# An antibody Fv against an EthD domain-containing protein from Helotiales

Target sequence: MAPTTVTFLYPVVPVTSKPFNFEYYLATHMPWVQKSWSKFGLQKWEVMKLDPVGGYTTELIMHWESLEAFRKALEEDSVDIMADIPNFSTVSPVQIWGDVVGGN

Starting Fv, with heavy (H:) and light (L:) chains each numbered sequentially: VH: QVQLVQSGAEVKKPGASVKVSCKASGYSTTIPAIHWVRQAPGQGLEWMGRIAVMYGITKYAPRLQDRVTMTRDTSTSTVYMELSSLRSEDTAVYYCASVFGDTMYWGQGTTVTVSS VL: DVVMTQSPLSLPVTLGQPASISCKSSQSLPDSDSYNGLNWFQQRPGQSPRRLIYQVSNRSPGVPDRFSGSGSGTDFTLKISRVEAEDVGVYYCLQRLKTLYLFGQGTRLEIK

In silico complex, binder last:
Amino acid sequence: MAPTTVTFLYPVVPVTSKPFNFEYYLATHMPWVQKSWSKFGLQKWEVMKLDPVGGYTTELIMHWESLEAFRKALEEDSVDIMADIPNFSTVSPVQIWGDVVGGN
Amino acid sequence: QVQLVQSGAEVKKPGASVKVSCKASGYSTTIPAIHWVRQAPGQGLEWMGRIAVMYGITKYAPRLQDRVTMTRDTSTSTVYMELSSLRSEDTAVYYCASVFGDTMYWGQGTTVTVSS
Amino acid sequence: DVVMTQSPLSLPVTLGQPASISCKSSQSLPDSDSYNGLNWFQQRPGQSPRRLIYQVSNRSPGVPDRFSGSGSGTDFTLKISRVEAEDVGVYYCLQRLKTLYLFGQGTRLEIK
Repeated sequence: MAPTTVTFLYPVVPVTSKPFNFEYYLATHMPWVQKSWSKFGLQKWEVMKLDPVGGYTTELIMHWESLEAFRKALEEDSVDIMADIPNFSTVSPVQIWGDVVGGN
Repeated sequence: QVQLVQSGAEVKKPGASVKVSCKASGYSTTIPAIHWVRQAPGQGLEWMGRIAVMYGITKYAPRLQDRVTMTRDTSTSTVYMELSSLRSEDTAVYYCASVFGDTMYWGQGTTVTVSS
Repeated sequence: DVVMTQSPLSLPVTLGQPASISCKSSQSLPDSDSYNGLNWFQQRPGQSPRRLIYQVSNRSPGVPDRFSGSGSGTDFTLKISRVEAEDVGVYYCLQRLKTLYLFGQGTRLEIK
């Protein structure tokens, strides 16, 4: 099975909205995600603060053993993790994924 | 403000089916999940199942999995719980509920009465 | 089958006195996943339930600090330091076990 990258991109929000809460995300949410999803095949994650000119402020990159591994994690252990999003974001992420087809 | 509004009371005969709706509003992000919980008269709370709304993924309580179906309509922000082969012991108040951040929101409840 | 057992089932309490409700799982809960720990709910007469405590000990917004939760493993406790008249109702524990959610049978709190 091909390794898969799953990316969550959080859009820029209006200035009147709360900004993305990196402190909560890194101290609380992502340790929970790692603890819950590592058993399904989450291998590595990276969080980036983005230049907003591209329309997004925050990126999560997850490295999975396969797309099937990610889908199994969603099926078994996603409801409470996804319910936590309002504690750090006022918008839903755009979700994209794909098989790794090259690299160095 | 997050709000869950359920469909009205139903009276059904044994063997029939009931479909209860739960319309969500006031969410600033995609609805994460809707849980269904029921409470028979004078009894405690029983978790029936949940639907992860974004992905359409369902999990049901083992006692009910042969008779319960949960579906979603993302265009109307509405989920449905359908219980088939109704019995008198299915008489209960049916609640939808959703966790959103640090808060849990509940619908007003839908009374379903099963009697001959 | 995993069950969540509450005790007592009926709890008459004198106004202003402390109350304690126990919740016990018949199977060990995953301690390594404390983020999905035990919850406590209150249902006042004629109302929908509301969550008091999540992840064992965190109070939900608007819940008075006289409510506290504790415990680990199979044994969990909800405490009310001083019972007020508005606390009358039924209290439920709820635990997630893998993908399933299990309620205790409830504890009816009444003022003597």

All structures and outcomes here are computed predictions, and real binding may differ.

## Step 1: H:Y55L and H:D102N

H:Y55, in CDR-H2, lies against the target's L74 and M82 and hydrogen-bonds to its Q95 (target residues carry no prefix). H:D102, in CDR-H3, makes a backbone hydrogen bond to N87.

The predicted effect on binding is positive, and this design becomes the incumbent, our best so far. Leucine keeps only L74, while asparagine hydrogen-bonds to N87. Shedding a negative charge near an acidic surface may help, though the swaps cannot be separated.

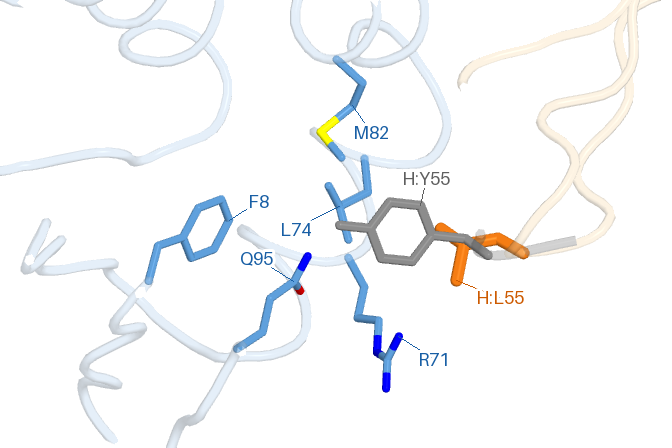
H:Y55L beside L74, M82 and Q95, with the old side chain gray, the new one orange and target residues blue. Only one of the repeated predictions is pictured each time, with dashes for its possible hydrogen bonds; only those that persist from model to model count as bonds in the text.

## Step 2: H:S28N and H:K59R

H:S28 grazes T90 and V91, and H:K59 forms a salt bridge with E76.

Under these swaps, the modelled affinity moves downward. Arginine keeps the bridge and adds a hydrogen bond to the E75 backbone, asparagine only brushes T90, and L:T99 leaves E76. The contacts offer no clear explanation.

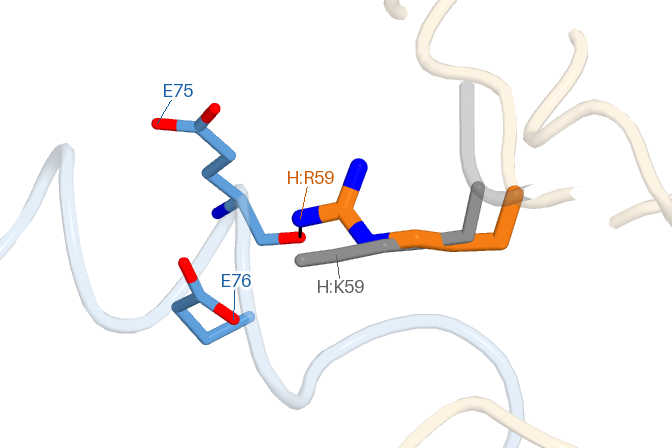
H:K59R beside E75 and E76.

## Step 3: H:L55Y and L:T99G

H:L55 touches L74, and L:T99, in CDR-L3, rests against E76.

After this pair, the binder is expected to hold the target far more tightly than the incumbent does, and replaces it. Tyrosine recovers M82 and the Q95 hydrogen bond, glycine just skims E76, and L:S32 reaches K39. The ring plausibly fills its site better than leucine, while glycine may let CDR-L3 settle more comfortably.

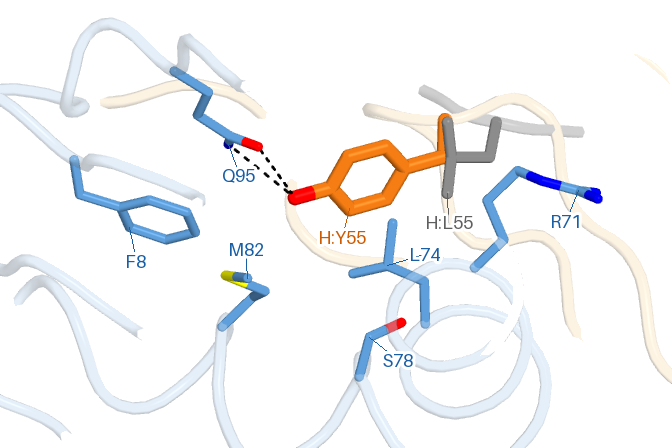
H:L55Y among L74, M82 and Q95.

## Step 4: H:M54Y, H:V99P and H:F100Y

H:M54 hardly reaches Q95. In CDR-H3, H:V99 meets A83 and H:F100 meets P86.

The computed effect is positive, and all three swaps carry forward. H:Y54 now leans on Q95, the other two keep their partners, and L:Y35 trades P31 for a hydrogen bond to the T28 backbone. Better coverage of the Q95 strand could contribute, as could a proline-stiffened loop.

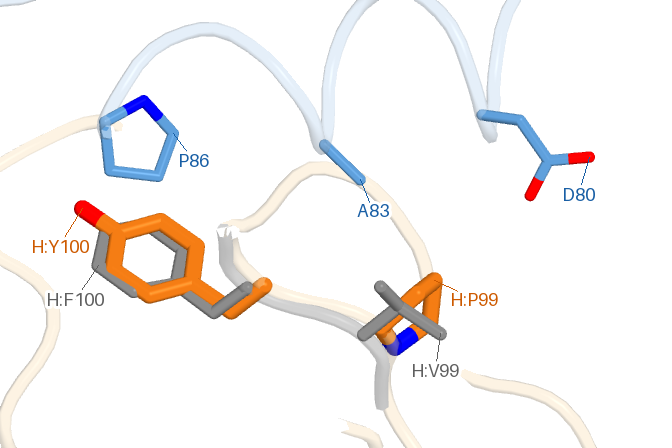
H:V99P and H:F100Y near A83 and P86.

## Step 5: H:I31L and L:K98G

H:I31 has no consistent partner, and L:K98 only brushes E76.

Predicted affinity hardly moves, so the incumbent stays. Both replacements remain peripheral, and L:Y35 loses its bond to T28. Neither original side chain seems to contribute much.

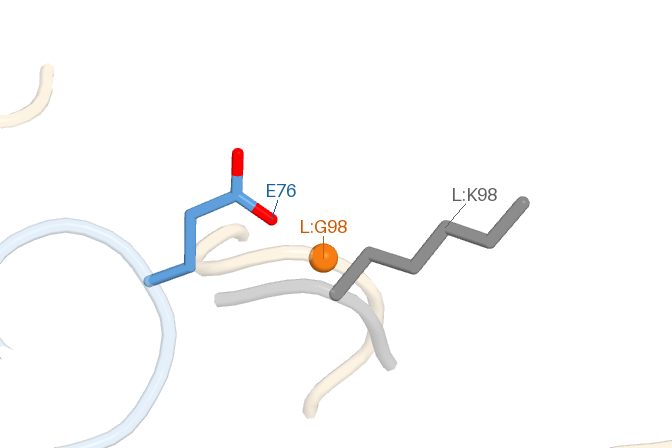
L:K98G next to E76.

## Step 6: L:R96Y and L:Y101H

Both sit in CDR-L3, where L:R96 forms salt bridges with D77 and D80, and L:Y101 hydrogen-bonds to D80.

The modelled grip is looser than the incumbent's, and the pair is dropped. L:Y96 lies against D77 and bonds to the E76 backbone, but histidine finds no partner and L:N36 also leaves D80. Abandoning D80 may be the cost, though neither swap can be singled out.

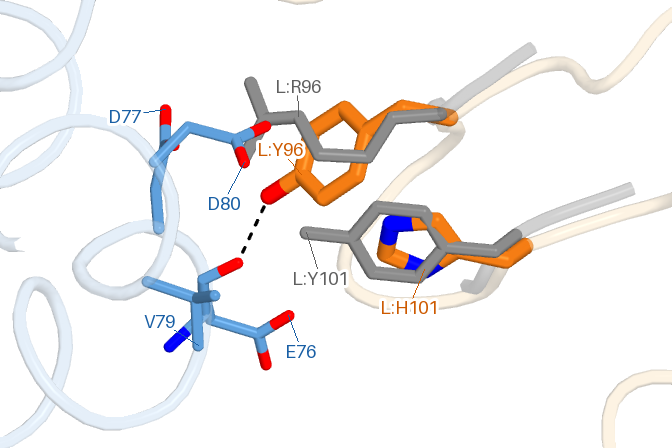
L:R96Y and L:Y101H facing E76, D77 and D80.

## Step 7: H:R50P, L:S32Y and L:D33N

H:R50 hydrogen-bonds to the E75 backbone and touches V79. In CDR-L1, L:S32 hydrogen-bonds to K39, which L:D33 grazes.

The predicted effect is strongly negative, and we keep the incumbent. Proline retains V79 but loses the E75 bond, L:Y32 has no steady contact, and L:N33 shifts to K35. Besides the lost polar contacts, proline may distort the strand leading into CDR-H2.

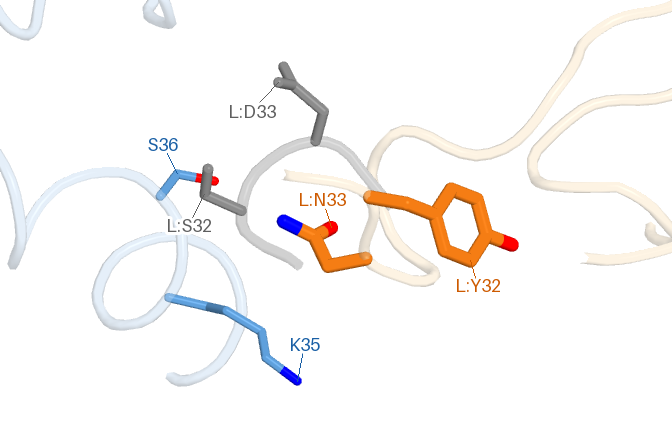
L:S32Y and L:D33N near K35 and S36, with the old binder laid onto the new pose.

## Step 8: H:Y55F and H:N102A

H:Y55 contacts L74 and hydrogen-bonds to Q95, while H:N102 hydrogen-bonds to N87.

Computed affinity falls sharply, and both swaps are discarded. Phenylalanine covers L74, M82 and Q95 but has no hydroxyl to offer, and alanine scarcely reaches N87. Losing these hydrogen bonds together is a plausible cause, and a new salt bridge from L:D33 to K39 does not compensate.

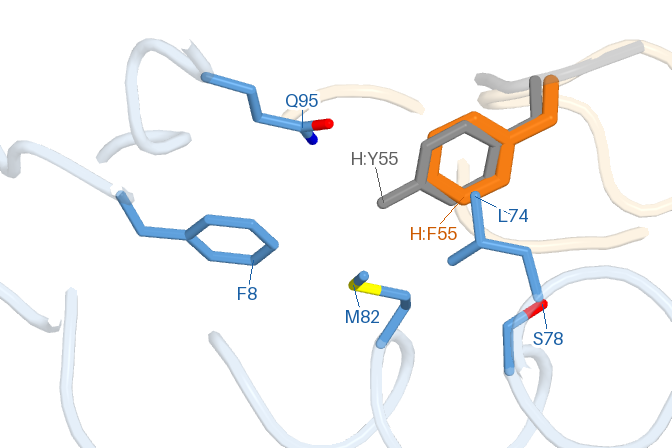
H:Y55F among L74, M82 and Q95.

## Step 9: H:T30I and H:A52G

H:T30, in CDR-H1, hydrogen-bonds to the loop residue S92 through both backbone and side chain. H:A52 lightly touches S78 and V79.

The binder is predicted to hold on far more loosely than the incumbent, which stays. Isoleucine keeps the backbone bond but cannot replace the hydroxyl's, and glycine only skims V79. The missing bond could matter, as could an emptier, more flexible CDR-H2.

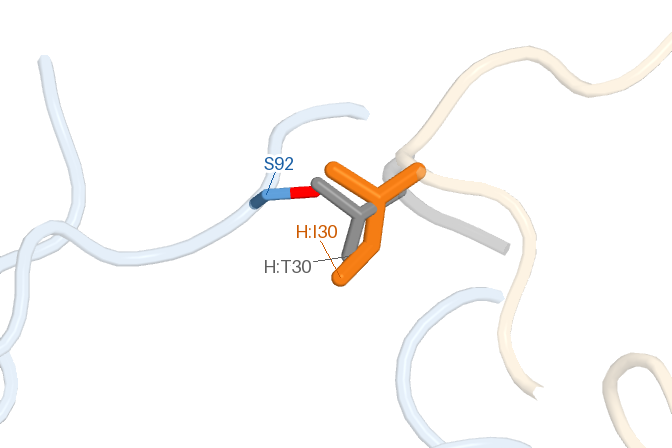
H:T30I against S92.

## Step 10: H:A52L and L:D33S

H:A52 sits just within reach of S78 and V79, and L:D33 grazes K39.

The expected effect on binding is positive, giving a new incumbent. Leucine reaches L74, while serine has no regular partner. Nearby, H:T29 gains I85, H:Y55 gains W97 and H:P99 gains V79, although H:I57 leaves L74, H:R50 leaves V79 and L:S32 loses its K39 bond. I suspect the heavy chain seats better on this hydrophobic patch, but the serine may share the credit.

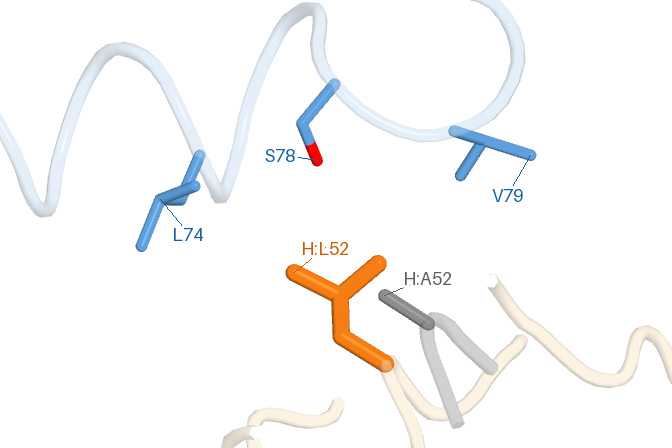
H:A52L near L74, S78 and V79.

## Step 11: H:S28R and H:G101D

H:S28 skims T90 and V91, and H:G101 makes a backbone-to-backbone hydrogen bond with A83.

Modelled affinity moves downward, so neither is kept. Arginine bonds to the P86 backbone, and aspartate preserves the A83 bond while touching P86, but H:T29 loses I85. A carboxylate may be unwelcome against this acidic helical stretch, or arginine may displace CDR-H1.

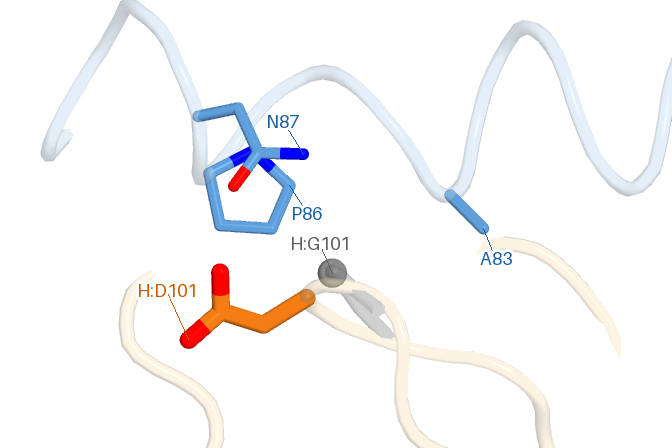
H:G101D beside A83, P86 and N87.

## Step 12: H:G101L and H:N102V

H:G101 holds A83 through the backbone, and its neighbour H:N102 hydrogen-bonds to N87.

The predicted hold is about as tight as that of the incumbent, which remains. Leucine keeps the A83 bond and spreads over D84, P86 and N87. Valine makes no lasting contact, and L:G99 loses a backbone bond it had formed with E76. The added packing may offset these losses, so the N87 bond looks replaceable.

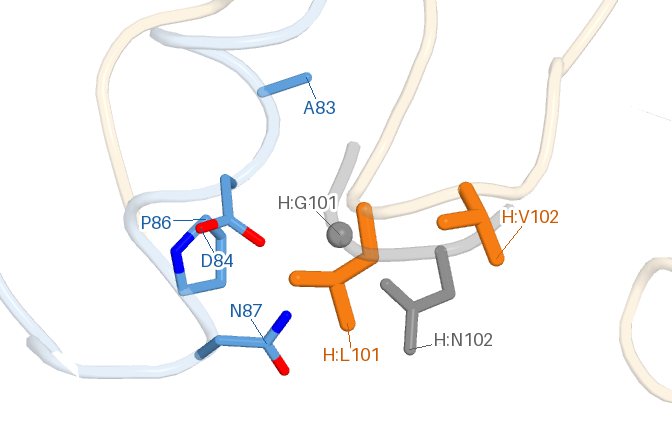
H:G101L and H:N102V along A83, D84, P86 and N87.

## Step 13: H:N102G and L:Y101L

H:N102 bonds to N87, while L:Y101 by now only brushes V79.

The computed effect is strongly negative, and the pair is rejected. Neither replacement engages the target, and L:R96 swings from E76 and D77 to D80. Here nothing takes over at N87, and the tyrosine may have been supporting neighbouring residues.

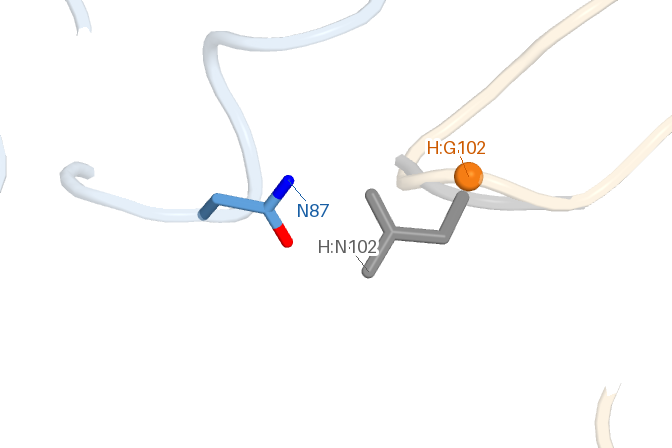
H:N102G opposite N87.

## Step 14: L:Y35P and L:R96E

L:Y35 lies on the helical residues W32 and K35. L:R96 forms a salt bridge with D77 and bonds to the E76 backbone.

Predicted affinity is essentially unmoved, and the incumbent stands. Proline keeps W32 alone, and glutamate puts a like charge beside D77. The contacts do not explain this tolerance, but it argues against the arginine being essential, and makes L:Y101H more suspect in step 6.

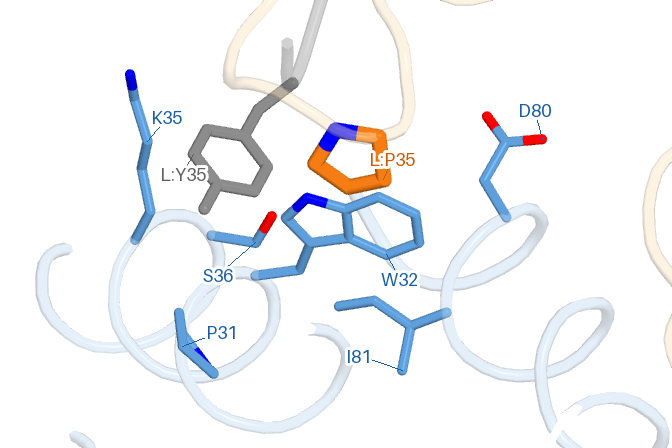
L:Y35P beside W32 and K35.

## Step 15: H:S28A and H:Y100I

H:S28 lightly touches T90 and V91, and H:Y100 rests on P86.

The binder is expected to hold about as tightly as the incumbent, so nothing changes. Alanine loses touch, and isoleucine only grazes A83 and P86. H:Y27 picks up P86 and H:Y54 reaches W97, perhaps balancing the loss of H:T29's contact with I85 and H:T30's side-chain bond to S92.

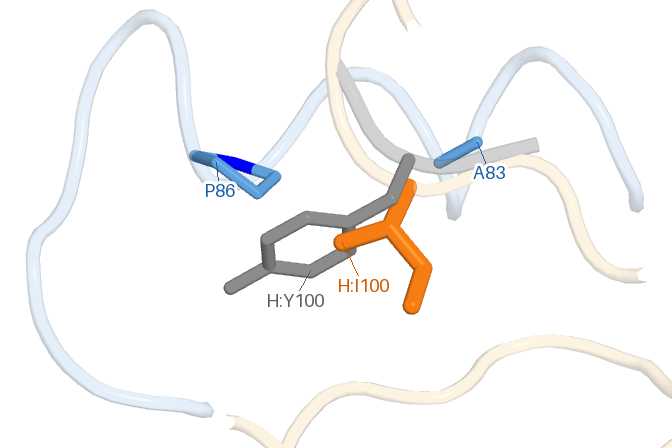
H:Y100I near A83 and P86.

## Step 16: H:Y100L and H:G101M

H:Y100 covers P86, and H:G101 makes its backbone bond with A83.

The modelled effect is negative, and the incumbent is retained. Leucine still meets P86, methionine keeps the A83 bond and adds P86 and N87, and H:T29 loses I85. Since aliphatic residues were tolerated at each position in other pairings, the cause is unclear, though these two may crowd each other.

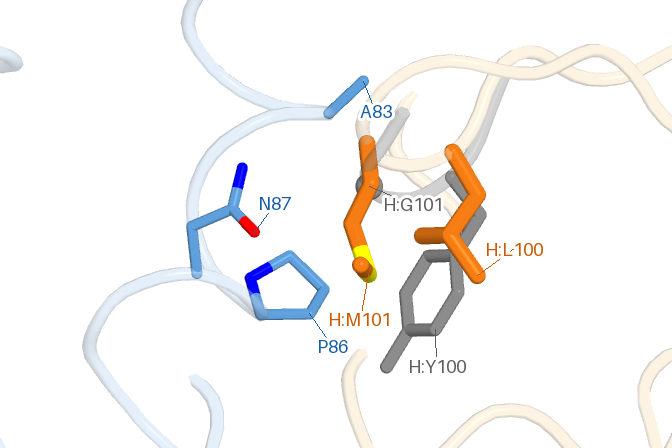
H:Y100L and H:G101M around A83, P86 and N87.

## Step 17: H:P32Y and L:Y35R

H:P32, in CDR-H1, sits against M82 and A83, and L:Y35 against W32 and K35.

Computed affinity stays about level, and the swaps are not adopted. Tyrosine makes no stable contact, arginine keeps W32, and H:Y55 loses W97. The proline's contacts appear dispensable, and position L:35 again accepts quite different chemistry.

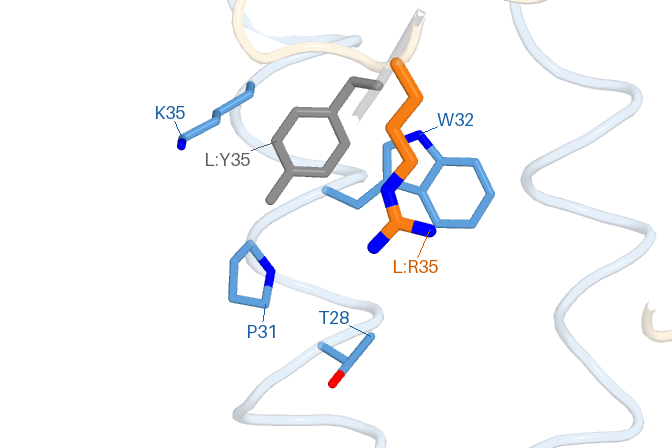
L:Y35R beside W32 and K35.

## Step 18: H:P32L, H:P99W and L:D31Y

H:P32 touches M82 and A83, H:P99 touches V79 and A83, and L:D31 just reaches K35.

The predicted hold is much looser than the incumbent's, and all three are dropped. Tryptophan keeps only A83, and the other two find no partner. CDR-H1 rearranges, with H:T29 losing I85, V91 and S92 as H:T30 bonds to Q95. Tryptophan may be too bulky for this central spot, though it is not tested alone.

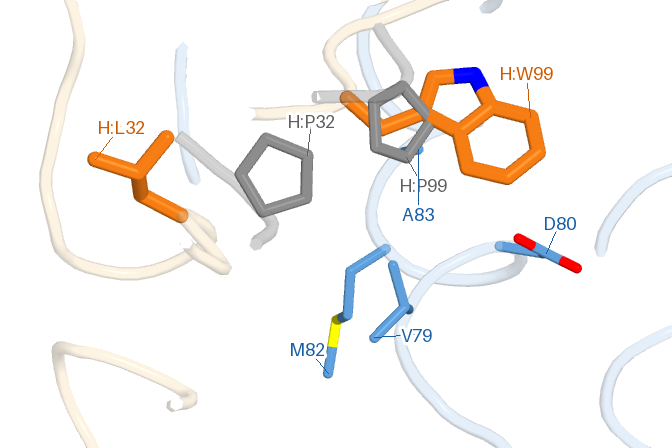
H:P32L and H:P99W facing V79, M82 and A83.

## The resulting design

The best design is the incumbent from step 10, carrying H:A52L, H:M54Y, H:V99P, H:F100Y, H:D102N, L:D33S and L:T99G. It is predicted to bind far better than the start, with a confidently modelled interface.

Final sequence: VH: QVQLVQSGAEVKKPGASVKVSCKASGYSTTIPAIHWVRQAPGQGLEWMGRILVYYGITKYAPRLQDRVTMTRDTSTSTVYMELSSLRSEDTAVYYCASPYGNTMYWGQGTTVTVSS VL: DVVMTQSPLSLPVTLGQPASISCKSSQSLPDSSSYNGLNWFQQRPGQSPRRLIYQVSNRSPGVPDRFSGSGSGTDFTLKISRVEAEDVGVYYCLQRLKGLYLFGQGTRLEIK

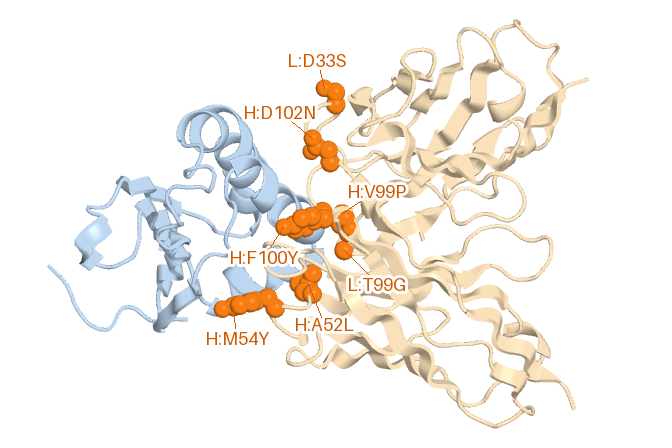
The whole final complex, target pale blue and binder pale orange, with side chains that differ from the start as orange spheres.

## What this target wants

The predictions favor covering the helical surface from L74 to N87 and the neighbouring strand residues Q95 and W97, mainly with the heavy chain. They favor leucine at H:52 against L74, tyrosine at H:54, and tyrosine at H:55, whose ring packs while its hydroxyl bonds to Q95. Threonines at H:29 and H:30 suit the V91 and S92 loop.

In CDR-H3, they favor a compact residue at H:99 over V79 and A83, tyrosine at H:100 on P86, and glycine at H:101, whose backbone bonds to A83. N87 is best met by asparagine at H:102, unless nearby packing substitutes. Along the acidic stretch from E75 to D80, the preferred designs keep H:R50 and L:Y101 and have glycine at L:99, while L:35, L:96 and L:98 look more forgiving.

Because swaps always came together, the warnings apply to combinations. The largest predicted losses accompany proline at H:50, tryptophan at H:99, alanine or glycine at H:102, and loss of the H:30 or H:55 hydroxyl alongside a shrunken side chain elsewhere. Extra contacts from longer side chains at H:59 or H:101 bring no predicted gain in the pairings tried.